Biochemist: The target is 4a-hydroxytetrahydrobiopterin dehydratase from Paracoccus: MILEPDDIARRLADRDGWSLSPDGKAITRRFDFKGFAKAVEMANLAGWLGNKRGHHPDVAFGWGYCQVSFTTHDAGGLTDADFAAAAHLDALLS

The starting nanobody, numbered sequentially along its chain, is: QVQLVESGGGLVQPRGSLRLSCAASGFVSSIITVSWYRQAPGKEREMVSTIFLGLGITNYSDSVKGRFTISRDNAKNTVYLHMNSLKPEDTAVYYCNAYALSGEPWGQGTQVTVSS

The two are predicted to dock like this:
């Protein structure tokens, strides 16, 4: 079920580090690292999480960064699954 | 193409300690995470602890947090589960599992029995 914009804004207000994509259909968190190796390993962690939840992120990374995004493609926007995945990722890192 | 072998299980008294080993062989450089699971009789297999080898991040289920520690020895391609303050509820078959580029293999399991 696609979430309403007010609900999305409320959930994002409580979830540090995550931001809304320009089109409003994804939530994104950027991780910064020294060099490339840690960025690759963050991408691997995001992949592991995606497989465990059956809800896979889109991941972009390069020298010094890894960006993890969640959206529900079948719904055409954000659902509870996206925020649950973001919460799980944050918990792995705390 | 990764193989895992658990060892170190046994019978132990309450409040005792035990160290389980998960030795990896084959394409070990493809391993991203190693996890310990356990399954008690009549229960579903549950996650106990996970280590993300590249980042060095460790996680624990609430039931073992503060009592169990996961660690690794890269020279031996082995992940350990150090179990302290053991309780009868910890009695189970313990399995290691890898998340690897080549697959997600399971070990055969090692029995841990905490006597009452």
């Amino acid at each position: 079920m696609i979430l309403e914009p007010d609900d999305i804004a409320r959930r994002l207000a409580d979830r540090d580090g995550w931001s809304l994509s320009p089109d409003g259909k994804a939530i994104t968190r950027r991780f910064d690292f020294k060099g490339f190796a840690k960025a690759v390993e963050m991408a691997n962690l995001a992949g592991w999480l995606g497989n465990k939840r059956g809800h896979h992120p889109d991941v972009a990374f390069g020298w010094g960064y890894c960006q993890v995004s969640f959206t529900t493609h079948d719904a055409g926007g954000l659902t509870d699954a996206d925020f649950a995945a973001a919460a799980h990722l944050d918990a792995l890192l705390s | 193409q990764v193989q895992l072998v658990e060892s170190g299980g046994g019978l132990v008294q309450p409040r005792g300690s035990l160290r389980l080993s998960c030795a990896a062989s084959g394409f070990v450089s493809s391993i991203i995470t190693v996890s310990w699971y356990r399954q008690a009789p009549g229960k579903e297999r549950e996650m106990v602890s996970t280590i993300f080898l590249g980042l060095g991040i460790t996680n624990y289920s609430d039931s073992v947090k503060g009592r169990f520690t996961i660690s690794r020895d890269n020279a031996k391609n082995t992940v350990y589960l150090h179990m302290n303050s053991l309780k009868p509820e910890d009695t189970a078959v313990y399995y290691c599992n890898a998340y690897a580029l080549s697959g997600e293999p399971w070990g055969q399991g090692t029995q841990v029995t905490v006597s009452s």

Structural biologist: All the structures and binding effects we discuss are computed, not measured.

Biochemist: The first candidate is L101Y, in the binder's CDR3, where leucine has no lasting contact with the target. What happens?

Structural biologist: Predicted binding is essentially unchanged, so the starting design remains the baseline. The tyrosine only grazes target N44, apparently too lightly to matter.

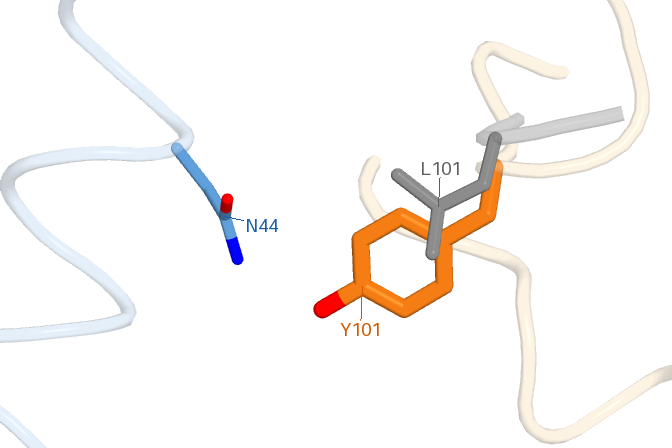
L101Y near target N44, with the old side chain gray, the new one orange and target residues blue. Dashes in these pictures mark polar contacts in a single prediction; only those that persist from model to model count as bonds in the text.

Biochemist: What about S102I next door? That serine also lacks a steady contact.

Structural biologist: Predicted binding is much weaker, and the nanobody has no reliable placement on the target. Contacts don't explain this, though isoleucine might disturb the loop's shape.

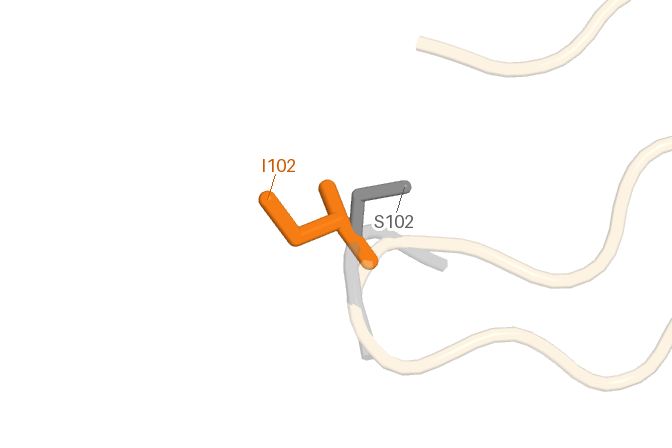
S102I, with no target residue close enough to draw.

Biochemist: Next is T33V + L101Y. In CDR1, T33 hydrogen-bonds to target W48 and lies against it, while L101 has no regular partner.

Structural biologist: The pair gives much stronger predicted binding and becomes the baseline. V33 still meets W48, without the hydrogen bond, and Y101 grazes N44. Since L101Y alone is neutral, T33V probably drives the gain. Valine has threonine's shape with a methyl replacing the hydroxyl, which may better suit the tryptophan ring.

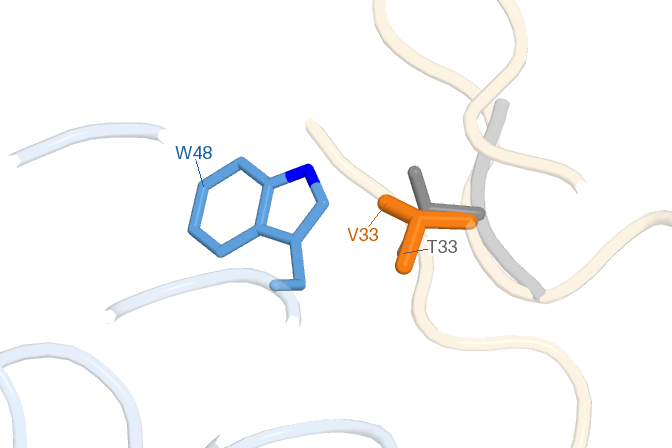
T33V beside target W48.

Biochemist: On that baseline, what does I32A do? This CDR1 isoleucine rests against target N44.

Structural biologist: Predicted binding is stronger, and the substitution is carried forward. Alanine still reaches N44. Binder Y99 gains contact with target G47, and binder E104 takes over from Y99 in hydrogen-bonding to target N51. The smaller side chain may let CDR3 settle differently against that helix.

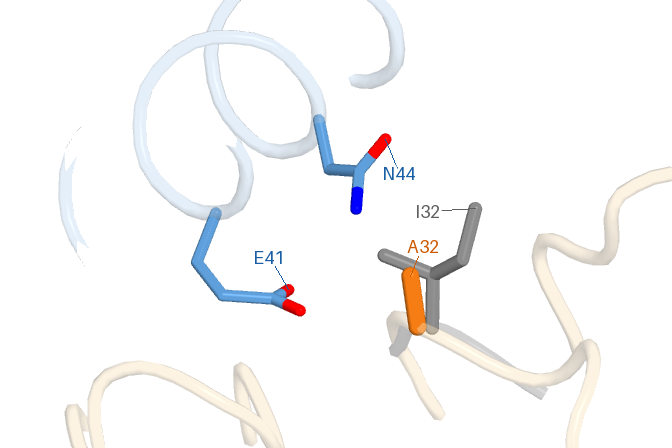
I32A with target E41 and N44.

Biochemist: Now N59F, in CDR2. The asparagine touches target L92 and hydrogen-bonds to its backbone.

Structural biologist: That makes predicted binding much weaker, so the baseline stays. Phenylalanine still touches L92 but cannot make the hydrogen bond, and a larger nonpolar surface apparently doesn't compensate.

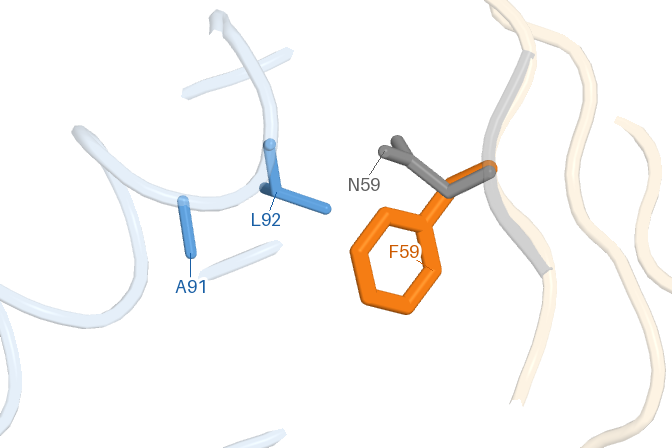
N59F with target A91 and L92.

Biochemist: And V28T + A32I, both in CDR1? V28 has no consistent contact, and A32 meets target N44.

Structural biologist: Predicted binding is weaker, and neither is kept. T28 finds no steady partner, while I32 touches N44. Y99 loses target G47 and reclaims the N51 hydrogen bond from E104. This reverses the earlier rearrangement, pointing to position 32, although V28T may contribute.

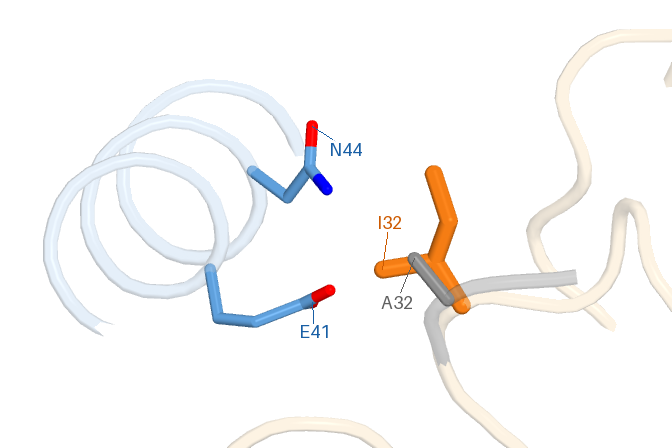
A32I with target E41 and N44.

Biochemist: How does L55W fare? This CDR2 leucine nestles against target E41, M42 and L45.

Structural biologist: It is dropped, with much weaker predicted binding. Tryptophan reaches target F33, K38, E41 and M42, and binder E104 gains packing against N51. But the L45 contact disappears, as does the backbone hydrogen bond between binder G54 and target K38. The bulky ring probably displaces the loop.

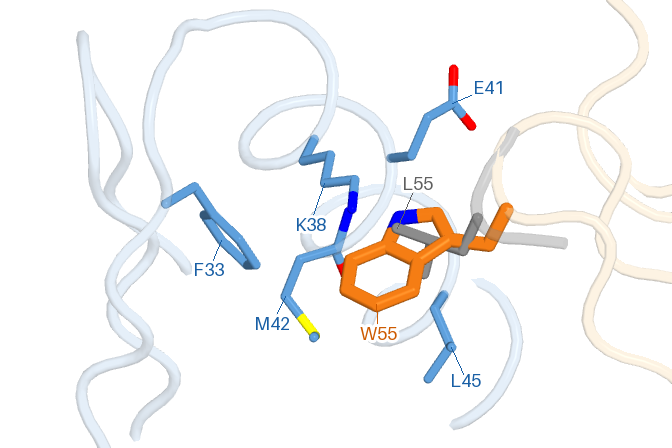
L55W among target F33, K38, E41, M42 and L45.

Biochemist: Consider S35K + I57V. S35 in CDR1 brushes target W48, and I57 in CDR2 skims target L45, L92 and L93.

Structural biologist: Predicted binding becomes much weaker, with no dependable docked arrangement, and the baseline stands. A long, charged lysine might crowd W48, or valine might leave the leucines less covered. The two effects can't be separated.

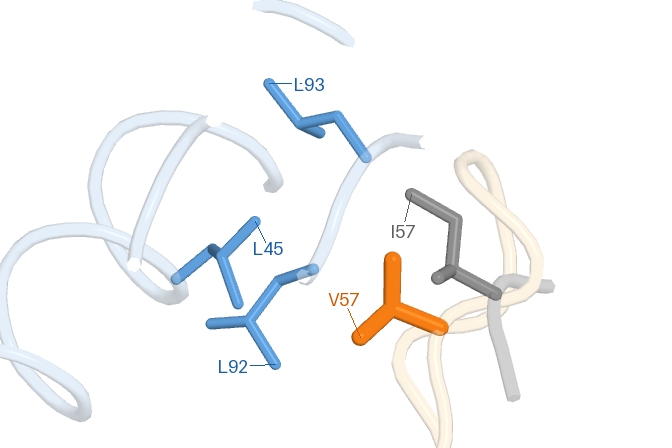
I57V with target L45, L92 and L93.

Biochemist: What about L55I, replacing the leucine that meets target E41, M42 and L45 with its isomer?

Structural biologist: Much weaker predicted binding keeps it out. Isoleucine retains only M42, and the G54 bond to target K38 is lost. Branching closer to the backbone probably spoils the fit, so hydrophobicity alone seems insufficient.

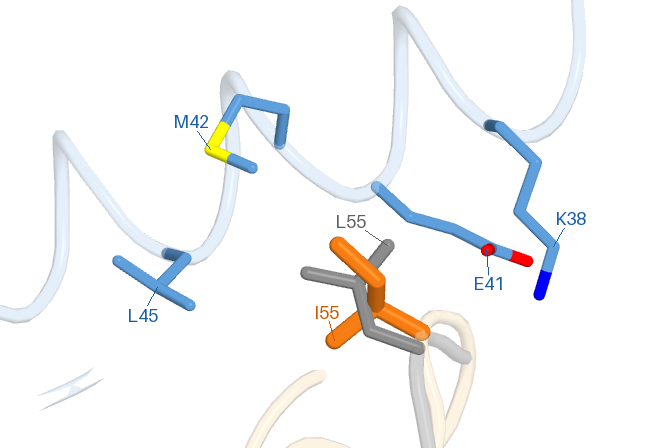
L55I with target K38, E41, M42 and L45.

Biochemist: Next comes G54R in CDR2, where the glycine's backbone hydrogen-bonds to target K38.

Structural biologist: Predicted binding is weaker, so glycine stays. Arginine lies against target E41 and forms a salt bridge with it, but the K38 bond goes and binder L55 loses M42. The charge pairing apparently cannot repay those losses.

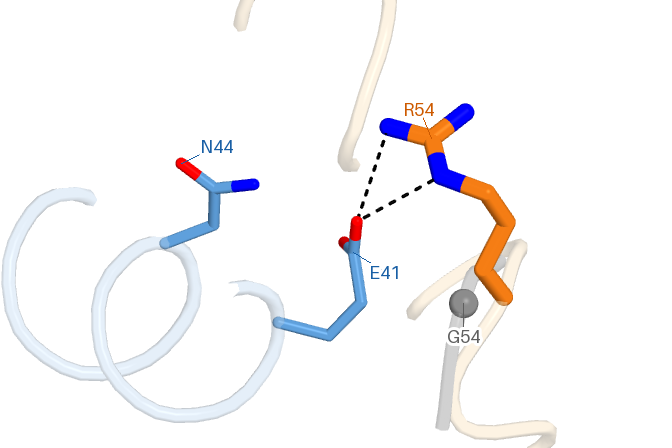
G54R with target E41 and N44.

Biochemist: And G54S, a smaller substitution at that same K38-bonded glycine?

Structural biologist: Here predicted binding is much weaker, and the baseline holds. Serine touches E41 but loses the K38 bond, with no salt bridge to soften the loss. The loop may need a backbone conformation that glycine adopts most easily.

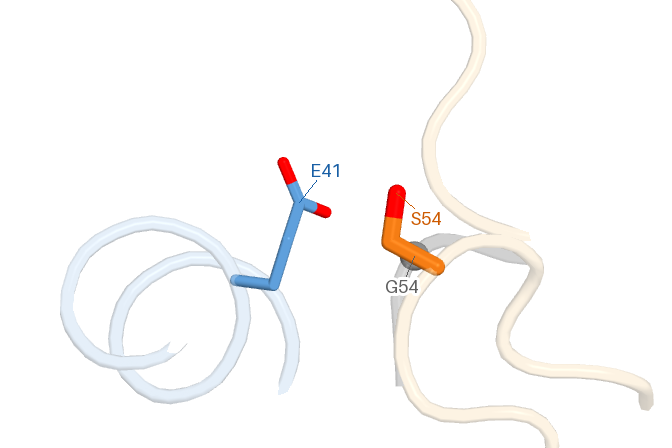
G54S beside target E41.

Biochemist: In CDR3, Y99 lies across target N44, G47 and W48. What does Y99H do?

Structural biologist: It leaves predicted binding much weaker and isn't adopted. Histidine keeps only W48, probably because its smaller ring cannot span the same stretch of helix.

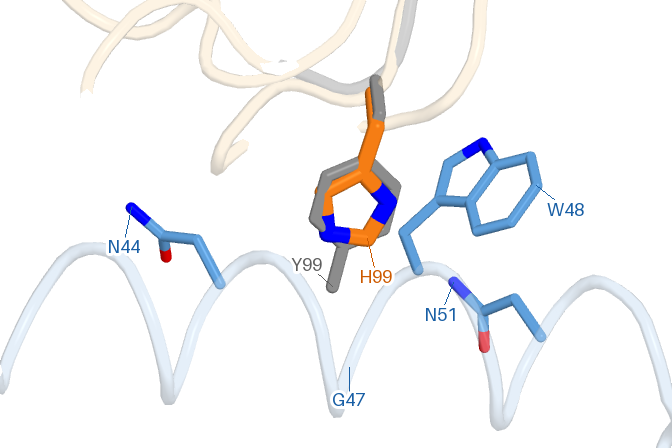
Y99H with target N44, G47, W48 and N51.

Biochemist: What of F52M? This CDR2 phenylalanine sits against target L45, W48 and L92.

Structural biologist: Predicted binding is much weaker, with no trustworthy bound position, so F52 remains. Methionine is also nonpolar, but its flexible chain may be a poor substitute for a flat, rigid ring in this patch.

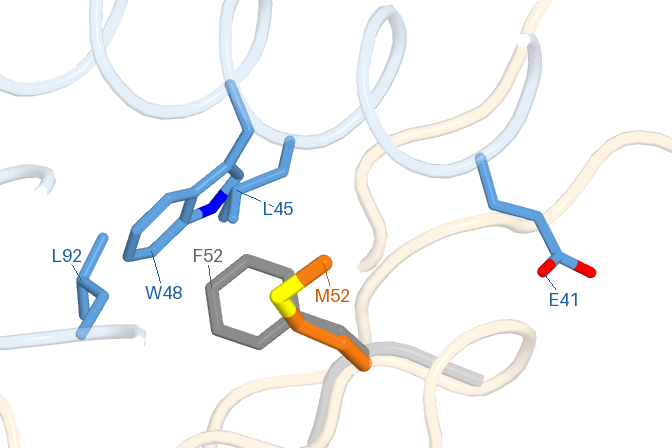
F52M with target E41, L45, W48 and L92.

Biochemist: Then V33L, at the valine touching target W48?

Structural biologist: The candidate shows much weaker predicted binding and is set aside. Leucine still touches W48, but binder T50 loses its contact with that tryptophan, and Y99 loses G47. The longer side chain may hold its neighbors away from the target.

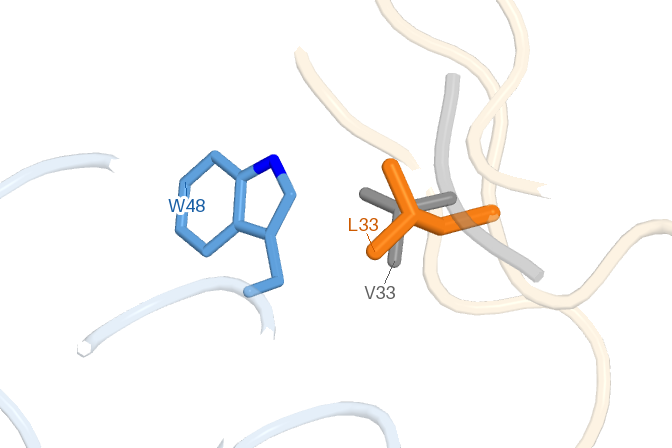
V33L beside target W48.

Biochemist: How about L55Q, where leucine contacts target E41, M42 and L45?

Structural biologist: Predicted binding turns much weaker, so leucine stays. Glutamine touches E41 and hydrogen-bonds to its backbone, but gives up M42 and L45. The hydrogen bonds from binder G54 to target K38 and from framework Y37 to target K52 also vanish. A polar amide seems ill suited to this largely nonpolar spot.

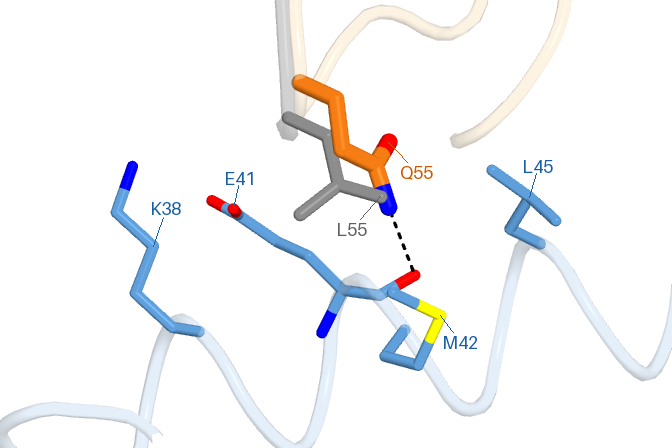
L55Q with target K38, E41, M42 and L45.

Biochemist: Take G54Q + Y99F. The glycine bonds to target K38, and the tyrosine covers target N44, G47 and W48.

Structural biologist: Together they give much weaker predicted binding, and neither is retained. Q54 touches E41 without the K38 bond, F99 keeps G47 and W48 but loses N44, and binder T50 loses W48. The other glycine substitutions make G54Q a suspect, but the cost of removing the tyrosine hydroxyl remains unknown.

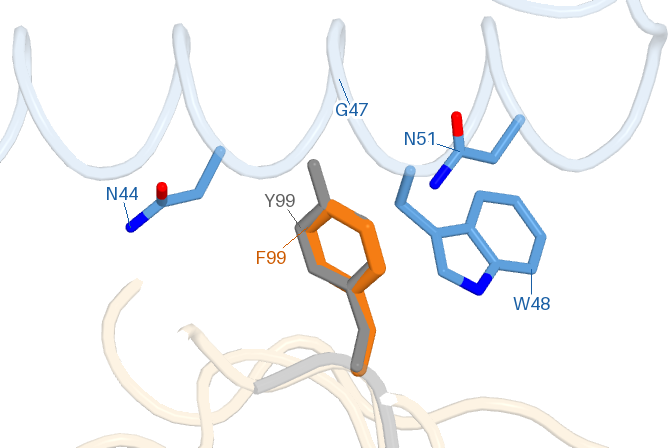
Y99F with target N44, G47, W48 and N51.

Biochemist: And Y99R, replacing the ring that spans target N44, G47 and W48?

Structural biologist: Predicted binding is much weaker, and no convincing complex emerges, so the baseline is unchanged. A flexible, charged arginine probably cannot reproduce tyrosine's broad aromatic contact.

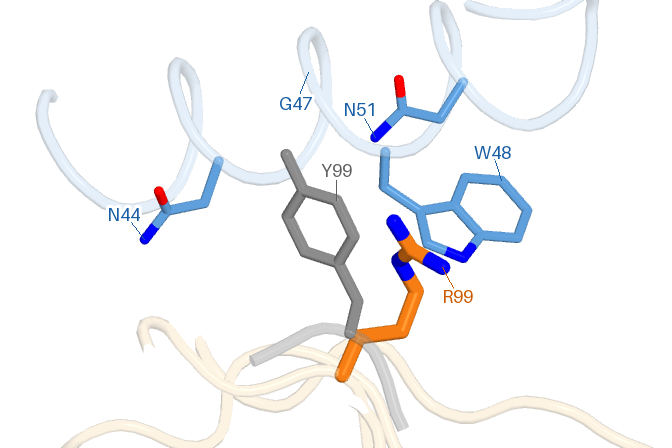
Y99R with target N44, G47, W48 and N51.

Biochemist: Which design is best overall?

Structural biologist: The one carrying I32A + T33V + L101Y. Its predicted binding is much stronger than the starting design's, although confidence in the modelled interface is only moderate.

Its sequence is: QVQLVESGGGLVQPRGSLRLSCAASGFVSSIAVVSWYRQAPGKEREMVSTIFLGLGITNYSDSVKGRFTISRDNAKNTVYLHMNSLKPEDTAVYYCNAYAYSGEPWGQGTQVTVSS

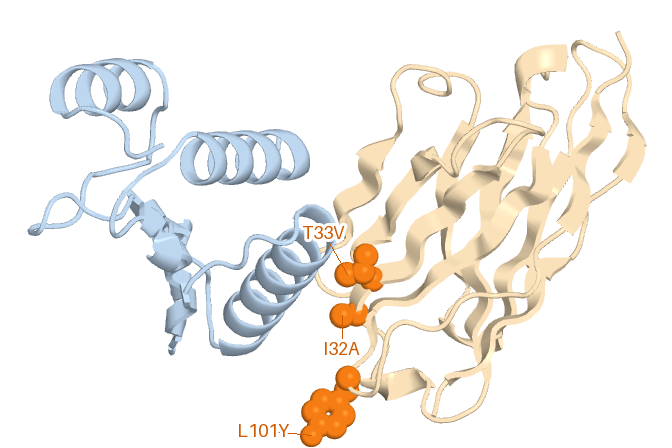
The final complex, with the target pale blue, the binder pale orange and side chains that differ from the start as orange spheres.

Biochemist: So what does this target want from a binder?

Structural biologist: The predictions favor a close fit to its helical surface around W48, L45 and L92. On the binder, that means compact, nonpolar valine at 33 and T50 against W48, an aromatic F52 across that whole patch, and Y99 along N44, G47 and W48. Position 32 prefers small alanine to isoleucine, while 55 favors leucine against E41, M42 and L45.

Hydrogen bonds surround this core, linking binder G54's backbone to target K38, N59 to the L92 backbone, Y37 to K52 and E104 to N51. Position 101 accepts leucine or tyrosine.

The predictions argue against replacing G54, enlarging 32 or 33, changing the shape or polarity of 55, trading the rings at 52 and 99 for smaller or flexible side chains, and putting phenylalanine at 59 or isoleucine at 102. A new salt bridge or extra contact is no guarantee of improvement when existing interactions are lost.